Biochemist: The target is a YdhG-like domain-containing protein from Bacteroidota: MSEAAVTAYFAQLDHPLKDAAEQLRDFILSANPLISEQIKWNSPAFYFTGEVKNADPKAYKGDLVVFHLRRKDEVLLIFPNGAQINDPTGLLGGKFTDTRKSISFTSLEQVIANEEALSTVMNLLVEWVEADN

The starting antibody Fv is: VH: EVQLVESGGGLVQPGGSLRLSCEASEITISKYLMNWVRQAPGKGLEWVSIIFLDGNTNYADSVKGRFTISRDNSKNTMYLQMNSLRAEDTAVYYCARLRGTGELDFWGQGTLVTVSS VL: QSVLTQPPSVSAAPGQKVTISCSGSSSNIRRPYISWYQQLPGTAPKLLIYDNNKRASGIPDRFSGSKSGTSATLGITGLQTGDEADYYCGTWRGRRRDVVFGGGTKLTVL

Folding the sequences together gives this model.
């Protein structure tokens, strides 16, 4: 099951910010019951569980956020369609030439401090995916 | 207006089986996260089961392996198949819709299941 | 033992204010959203408050909700005899993929 694969990923994870990443996993899943988890791109990824009809599969419309844990000094969240929402929180950033946005977390304290803002971003993405039906 | 109507409750012996139904009106049940919640006499609310939009399901540990949630979209109806019933399963069973950020915004009026010899 | 802890009962006179608390362990209190439900005697529960502090449709503004760190609170002002009910808090647990409720609080209006 996808939950088991993500749990196994974290069990084997050797990262200085593992606790921050695990907290982000919980916050993302808790933001909206329509969000679920899987391993995609060799990373924890979180997706919209409803139908994504007539969407270009190359747009990754149902893919809400993916972890990027290559750097040891951050937990980077990549939002494939982050540019498609009007983010009032100011968390979404990064320099991309397409629809992607990112958020970089460098501590557990930063993750905890931004729970509500991250939940807002996640719910805006879910609303955006649902609105295209 | 949205209505959820449960049926199928009744008296059953320990070890028996029962199937509950929840018929929805004014909403398409397959578009929403539908749940069963139960309440034993004089006790609090206990979440029982959920069916997700993609058909995946989850259950409380107390019922896992004995209860099965399902839906029939052509009848706009959700079901709870309850097998190997025990006295502690005696409760009013509600169907409820989970919305938004995790609130149960509509509830049926419930159907009583009594497990007694 | 309920994952979310509520006082078993509270009481106040008509016209008074009452608060009902909902608290959990640190892992449970890190939930982003708390909801509150009213269950009048002999009826199904109904949603009062969602997203910590937003009133459901048709709920008068004398019902309010808040969440602070490790606890959530339901407030009822201008208490009426018709408010006598059981009150539950609840939250979605993303990792568990389930809903958990508090143990419930019986409000008695004296």
């Amino acid at each position: 099951m996808s939950e088991a694969a993500v749990t196994a990923y974290f069990a084997q994870l050797d990262h200085p910010l593992k606790d921050a990443a695990e907290q982000l996993r919980d916050f993302i899943l808790s933001a909206n019951p329509l969000i679920s988890e899987q391993i995609k791109w060799n990373s924890p990824a979180f997706y919209f569980t409803g139908e994504v009809k007539n969407a270009d599969p190359k747009a990754y419309k149902g893919d809400l956020v993916v972890f990027h844990l290559r750097r040891k000094d951050e937990v980077l969240l990549i939002f494939p369609n982050g540019a498609q929402i009007n983010d009032p929180t100011g968390l979404l950033g990064g320099k991309f030439t397409d629809t992607r946005k990112s958020i970089s977390f460098t501590s557990l304290e930063q993750v905890i401090a931004n729970e509500e803002a991250l939940s807002t971003v996640m719910n805006l993405l879910v609303e955006w995916v649902e609105a295209d039906n | 207006e949205v209505q959820l109507v449960e049926s199928g409750g009744g008296l059953v012996q320990p070890g028996g089986s029962l199937r509950l139904s929840c018929e929805a009106s004014e909403i398409t049940i397959s578009k929403y996260l539908m749940n069963w919640v139960r309440q034993a006499p004089g006790k609090g609310l206990e979440w029982v089961s959920i069916i997700f939009l993609d058909g995946n399901t989850n259950y409380a540990d107390s019922v896992k392996g004995r209860f099965t949630i399902s839906r029939d979209n052509s009848k706009n109806t959700m079901y709870l198949q309850m097998n190997s019933l025990r006295a502690e399963d005696t409760a009013v069973y509600y169907c409820a819709r989970l919305r938004g950020t995790g609130e149960l915004d509509f509830w049926g009026q419930g159907t009583l299941v009594t497990v007694s010899s | 033992q309920s994952v979310l802890t509520q006082p078993p009962s509270v009481s106040a006179a008509p016209g008074q204010k009452v608060t009902i608390s909902c608290s959990g362990s640190s892992s449970n209190i890190r939930r982003p959203y708390i909801s509150w439900y009213q269950q009048l005697p002999g009826t199904a529960p109904k949603l009062l408050i969602y997203d910590n502090n937003k009133r459901a449709s048709g709920i008068p503004d004398r019902f309010s909700g808040s969440k602070s760190g490790t606890s959530a609170t339901l407030g009822i002002t201008g208490l009426q005899t018709g408010d006598e009910a059981d009150y539950y808090c609840g939250t979605w647990r993303g990792r568990r993929r389930d809903v958990v409720f508090g143990g419930g609080t019986k409000l008695t209006v004296l």

Structural biologist: Every structure and binding outcome here is a computed prediction rather than a measurement.

Biochemist: Numbering each chain sequentially, with H: for heavy, L: for light and no prefix for the target, take H:Leu33Met, H:Asp54Gly and H:Gly100Asp. Is that candidate predicted to be better, worse or tied?

Structural biologist: Far worse. H:Met33 keeps the leucine's packing against Pro33 and Leu34, and H:Gly54 gains a backbone hydrogen bond with Thr49. But H:Gly100 in CDR-H3 bonds to Asn32 through its backbone, whereas the aspartate loses that bond and sits near Glu130, which probably repels it. L:Trp92 also lets go of Leu29 and Ser30. The starting design remains the running best.

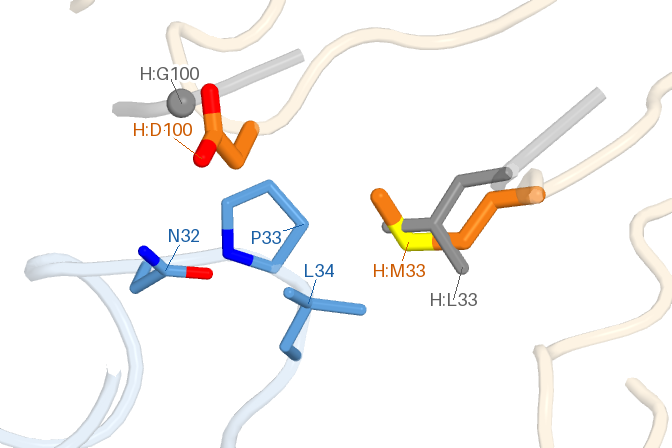
H:Gly100Asp and H:Leu33Met near Asn32, Pro33 and Leu34, with old side chains gray, new ones orange and target residues blue. Each close-up shows one of several predicted models, with close polar atoms joined by dashes; the text goes by what most predictions agree on, which may be fewer bonds.

Biochemist: In predicted binding, is H:Gly100Thr with H:Gly102Asp and L:Trp92Leu an improvement or a regression?

Structural biologist: A large regression, with no reliable placement on the target. In the running best, L:Trp92 of CDR-L3 hydrogen-bonds to the Leu29 backbone and lies against Ser30 and Pro33. Leucine lacks both its broad ring and its donor. Both glycines, beside Asn32 and Pro33, also acquire side chains, so the cause could be shared.

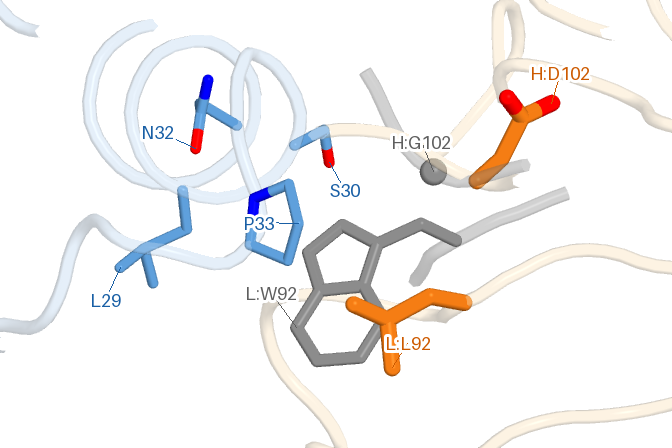
L:Trp92Leu and H:Gly102Asp with target Leu29, Ser30, Asn32 and Pro33.

Biochemist: What do H:Phe52Leu, L:Arg31Ser and L:Arg97Ser do to the modelled strength of the complex?

Structural biologist: They weaken it. H:Phe52 only grazes Pro33, as L:Arg97 does Ser36, and their replacements make no lasting contact. L:Ser31 still brushes Ser30 and Glu115 but no longer reaches Asp26. L:Tyr33 gains a hydrogen bond to Asn123, yet the small peripheral losses may together outweigh it.

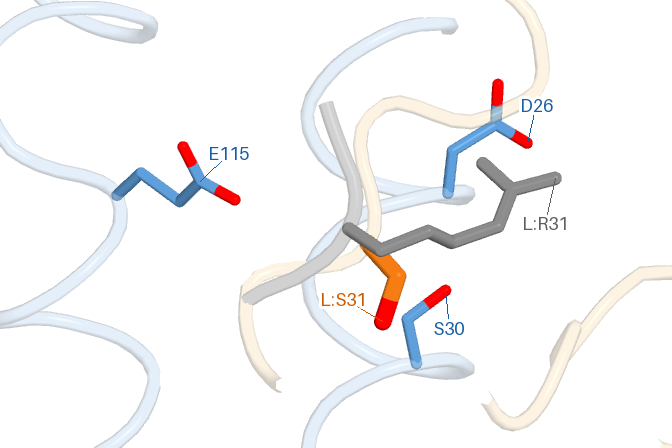
L:Arg31Ser with target Asp26, Ser30 and Glu115.

Biochemist: How would you tag the prediction for L:Trp92Phe with L:Gly94Tyr: better, worse or tie?

Structural biologist: Much worse, and no dependable binding arrangement emerges. Phenylalanine is aromatic but cannot make tryptophan's hydrogen bond to Leu29. L:Gly94 bonds to Ser30 through its backbone, a close approach that tyrosine might obstruct. Either mutation could be responsible.

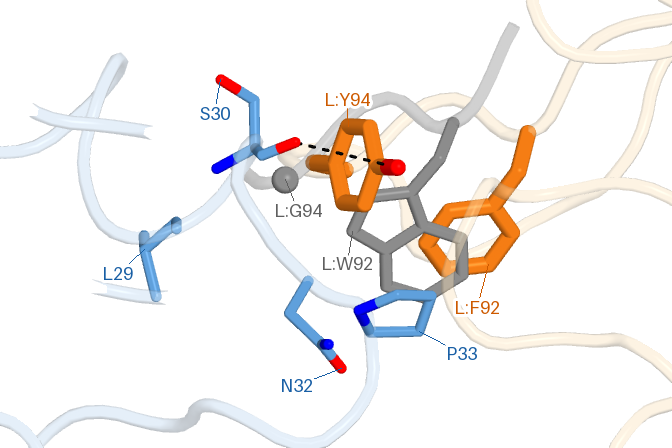
L:Gly94Tyr and L:Trp92Phe with target Leu29, Ser30, Asn32 and Pro33.

Biochemist: Is H:Leu98Val with L:Pro32Asp expected to improve on the running best or fall behind?

Structural biologist: It falls behind. H:Leu98 rests against Pro33, which the shorter valine hardly reaches. L:Pro32 in CDR-L1 sits against Ser30 and Glu115, while aspartate keeps only a faint contact with Glu115. Lost packing and an acid facing another acid are both plausible costs.

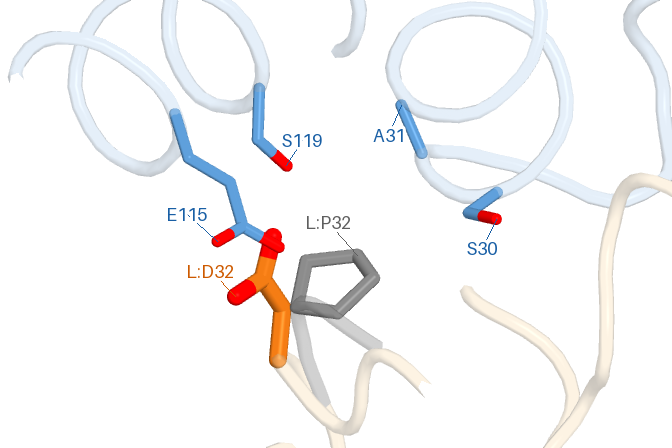
L:Pro32Asp with target Ser30, Ala31, Glu115 and Ser119.

Biochemist: What do H:Leu33Met and L:Tyr33Arg do to predicted binding?

Structural biologist: They strengthen it. L:Tyr33 lies against Ala31 and Ser119, whereas arginine hydrogen-bonds to the Ala31 backbone and to Asn123. Its long reach and multiple donors seem to suit those acceptors. H:Met33 in CDR-H1 preserves the nonpolar contact with Pro33 and Leu34, though L:Trp92 loses its bond to Leu29. Neither mutation is tested alone, and both enter the running best.

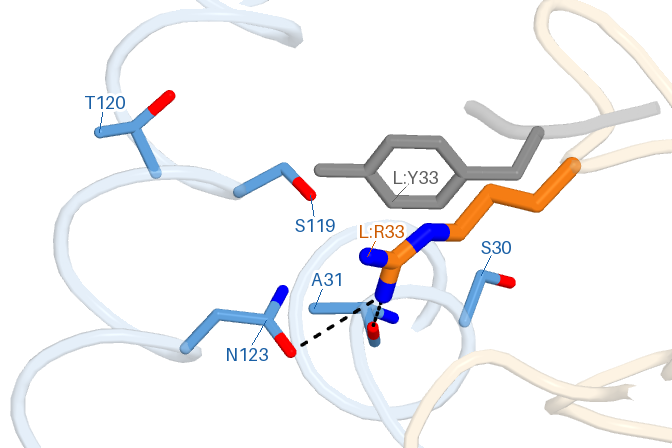
L:Tyr33Arg with target Ser30, Ala31, Ser119, Thr120 and Asn123.

Biochemist: Does a candidate with H:Phe52Ile, L:Trp92Phe and L:Arg95Trp compute as better, worse or tied?

Structural biologist: Far worse, without a trustworthy docked structure. In the running best, H:Phe52 skims Pro33, L:Trp92 presses on it, and L:Arg95 lies along Arg25 and Asp26. Replacing L:Arg95 removes a positive charge near Arg25, but any relief is apparently outweighed by reshaping these contacts.

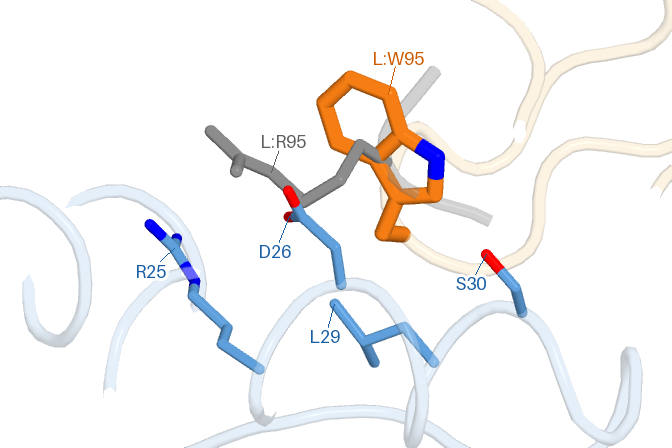
L:Arg95Trp with target Arg25, Asp26, Leu29 and Ser30.

Biochemist: And H:Arg99Leu with L:Arg97Met: a predicted improvement or regression?

Structural biologist: A large regression. H:Leu99 grazes Pro33 just as the arginine does, and L:Met97 drops a marginal contact with Ser36. Elsewhere, H:Asp54 loses its packing against Thr49, while L:Pro32 settles against Glu115 and L:Trp92 regains its Leu29 bond. These contacts do not explain so big a decline.

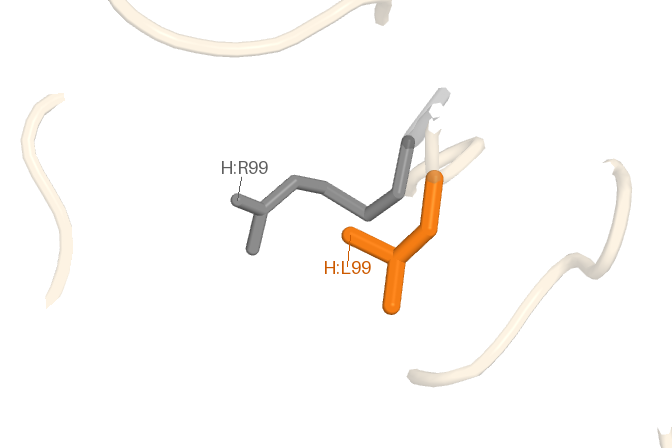
H:Arg99Leu, with no target residue close enough to draw.

Biochemist: How do H:Met33Arg and L:Arg33Tyr affect the computed strength of the complex?

Structural biologist: They weaken it greatly, leaving no credible pose. Restoring tyrosine removes the arginine that bonds to Ala31 and Asn123. It also makes H:Arg33 the only difference from the starting design, which does dock. That suggests the nonpolar patch of Pro33 and Leu34 tolerates a long, charged side chain poorly.

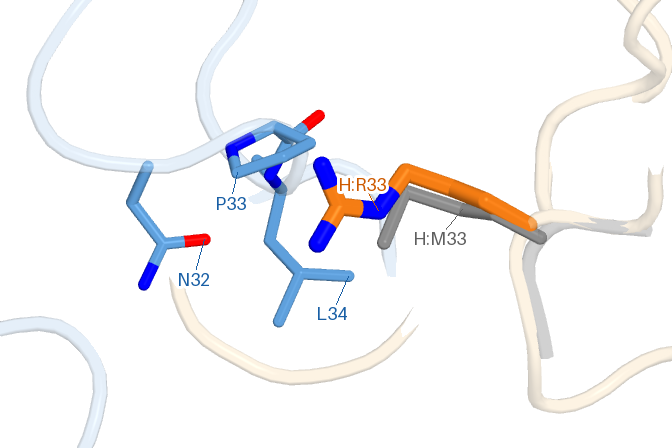
H:Met33Arg laid onto the earlier design's pose, with target Asn32, Pro33 and Leu34.

Biochemist: Better, worse or tie: what is predicted for L:Ile29Gly, L:Arg31Ala and L:Pro32Ala?

Structural biologist: Better. L:Arg31's salt bridge with Glu115 goes, but L:Ala31 bonds to that residue through its backbone and nestles against both Glu115 and Glu116. L:Arg30 adds another backbone bond to Glu115, and L:Trp92 recovers its Leu29 bond. L:Gly29 now brushes Glu115, while L:Ala32, like the proline in the running best, makes no lasting contact. Smaller side chains may let the CDR-L1 backbone approach the helix. All three mutations carry forward.

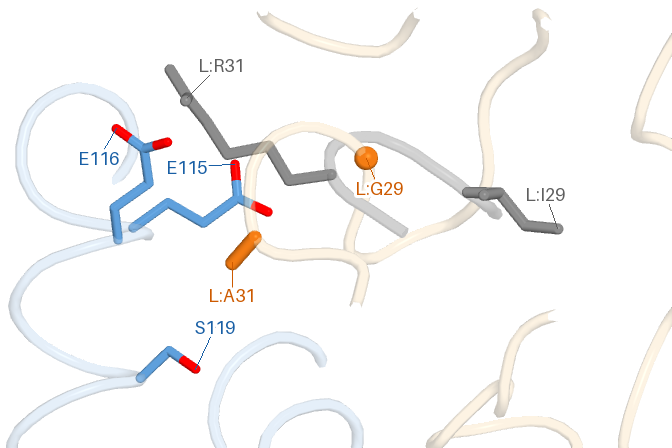
L:Arg31Ala and L:Ile29Gly with target Glu115, Glu116 and Ser119.

Biochemist: In modelled binding, are H:Met33Gln, L:Ala31Arg and L:Arg33Tyr a step forward or back?

Structural biologist: A long step back. H:Gln33 keeps touching Leu34 and hydrogen-bonds to Thr49 and the Pro33 backbone, while L:Tyr33 trades the Asn123 bond for one to Ser119. However, both CDR-L1 backbone bonds to Glu115 disappear, and L:Trp92 loses its hold on Leu29 and Ser30. The new polar contacts apparently cannot compensate.

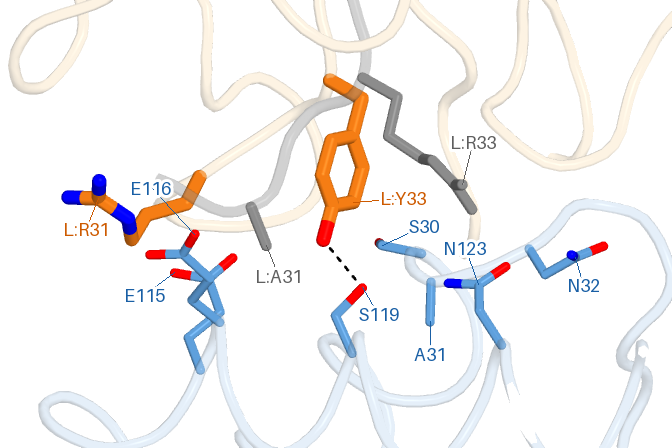
L:Ala31Arg and L:Arg33Tyr with target residues including Ala31, Glu115, Glu116, Ser119 and Asn123.

Biochemist: What are L:Trp92Met and L:Arg95Glu expected to do to the complex?

Structural biologist: Weaken it severely, with no convincing bound arrangement. Glutamate might seem a good partner for Arg25, but in the running best L:Arg95 forms a salt bridge with Asp26, which an acid would probably repel. Methionine also gives up tryptophan's ring and hydrogen bond, so the effects cannot be separated.

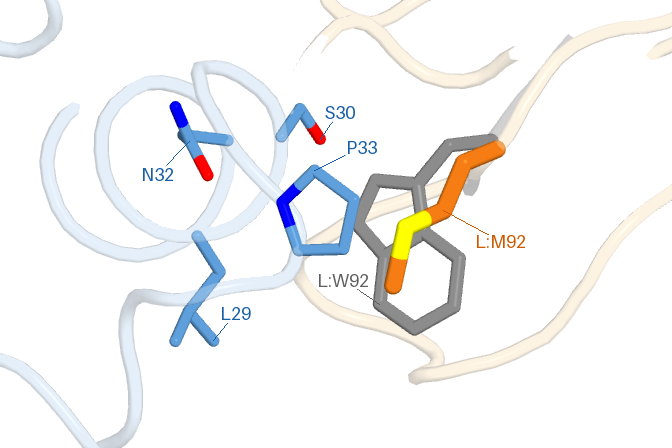
L:Trp92Met laid onto the earlier design's pose, with target Leu29, Ser30, Asn32 and Pro33.

Biochemist: Which tag fits the prediction for H:Gly100Leu, L:Gly94Val and L:Arg97Pro: better, worse or tie?

Structural biologist: Far worse, and the antibody cannot be placed with confidence. H:Gly100 and L:Gly94 make backbone bonds to Asn32 and Ser30 respectively, and branched side chains may crowd those approaches. Proline replaces a residue that only skims Ser36, but it could also distort CDR-L3.

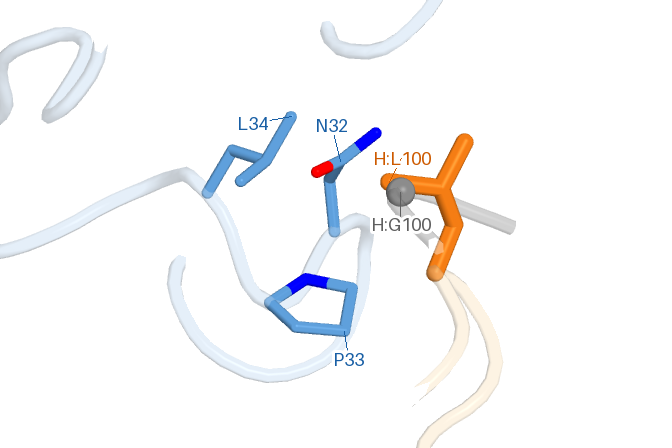
H:Gly100Leu with target Asn32, Pro33 and Leu34.

Biochemist: Is H:Tyr32Asn with H:Leu104Phe an improvement or a regression in predicted binding?

Structural biologist: An improvement, and both mutations are kept. Neither position, in CDR-H1 and CDR-H3 respectively, makes a persistent target contact before or after, so the contacts do not explain it. An indirect effect on loop shape is possible.

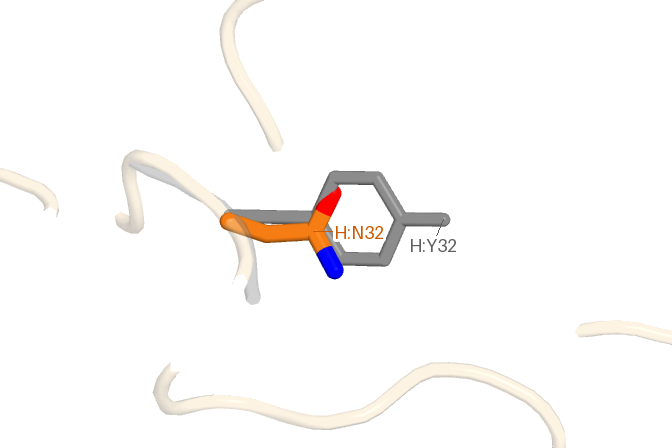
H:Tyr32Asn, with no target residue near enough to show.

Biochemist: Which design is best overall?

Structural biologist: That candidate, predicted to bind far better than the start: VH: EVQLVESGGGLVQPGGSLRLSCEASEITISKNMMNWVRQAPGKGLEWVSIIFLDGNTNYADSVKGRFTISRDNSKNTMYLQMNSLRAEDTAVYYCARLRGTGEFDFWGQGTLVTVSS VL: QSVLTQPPSVSAAPGQKVTISCSGSSSNGRAARISWYQQLPGTAPKLLIYDNNKRASGIPDRFSGSKSGTSATLGITGLQTGDEADYYCGTWRGRRRDVVFGGGTKLTVL

It carries H:Tyr32Asn, H:Leu33Met, H:Leu104Phe, L:Ile29Gly, L:Arg31Ala, L:Pro32Ala and L:Tyr33Arg.

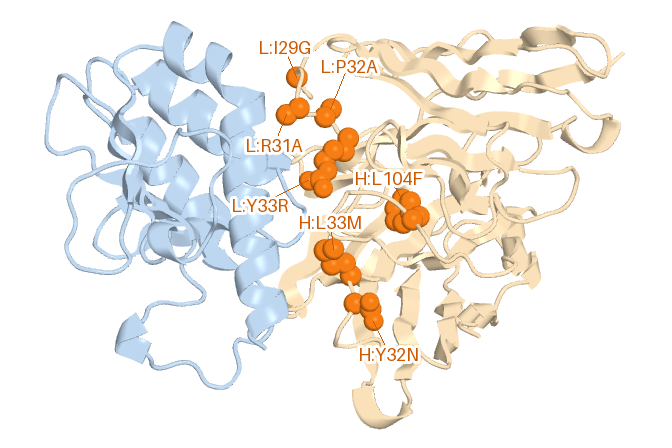
The whole final complex, with the target pale blue, the binder pale orange and side chains that differ from the start as orange spheres.

Biochemist: So what does this target want from a binder?

Structural biologist: The predictions favor nonpolar side chains around Pro33 and Leu34, supplied by H:Met33, H:Leu53, H:Leu98 and L:Trp92, which also bonds to Leu29. They favor keeping H:Gly100 and L:Gly94, whose backbones reach Asn32 and Ser30. In CDR-L1, they favor small residues at L:29, L:31 and L:32, with backbone bonds to Glu115, plus L:Arg33 bonding to Ala31 and Asn123. H:Asp54 adds hydrogen bonds to Tyr47 and Thr49, and L:Arg95 pairs with Asp26.

They disfavor arginine at H:33 and candidates that replace L:Trp92, enlarge those two glycines, put acids near the target's acidic residues, or alter the lightly touching H:Phe52 and L:Arg97. Because the mutations come in groups, most of these preferences are firmer for the combinations than for any single residue.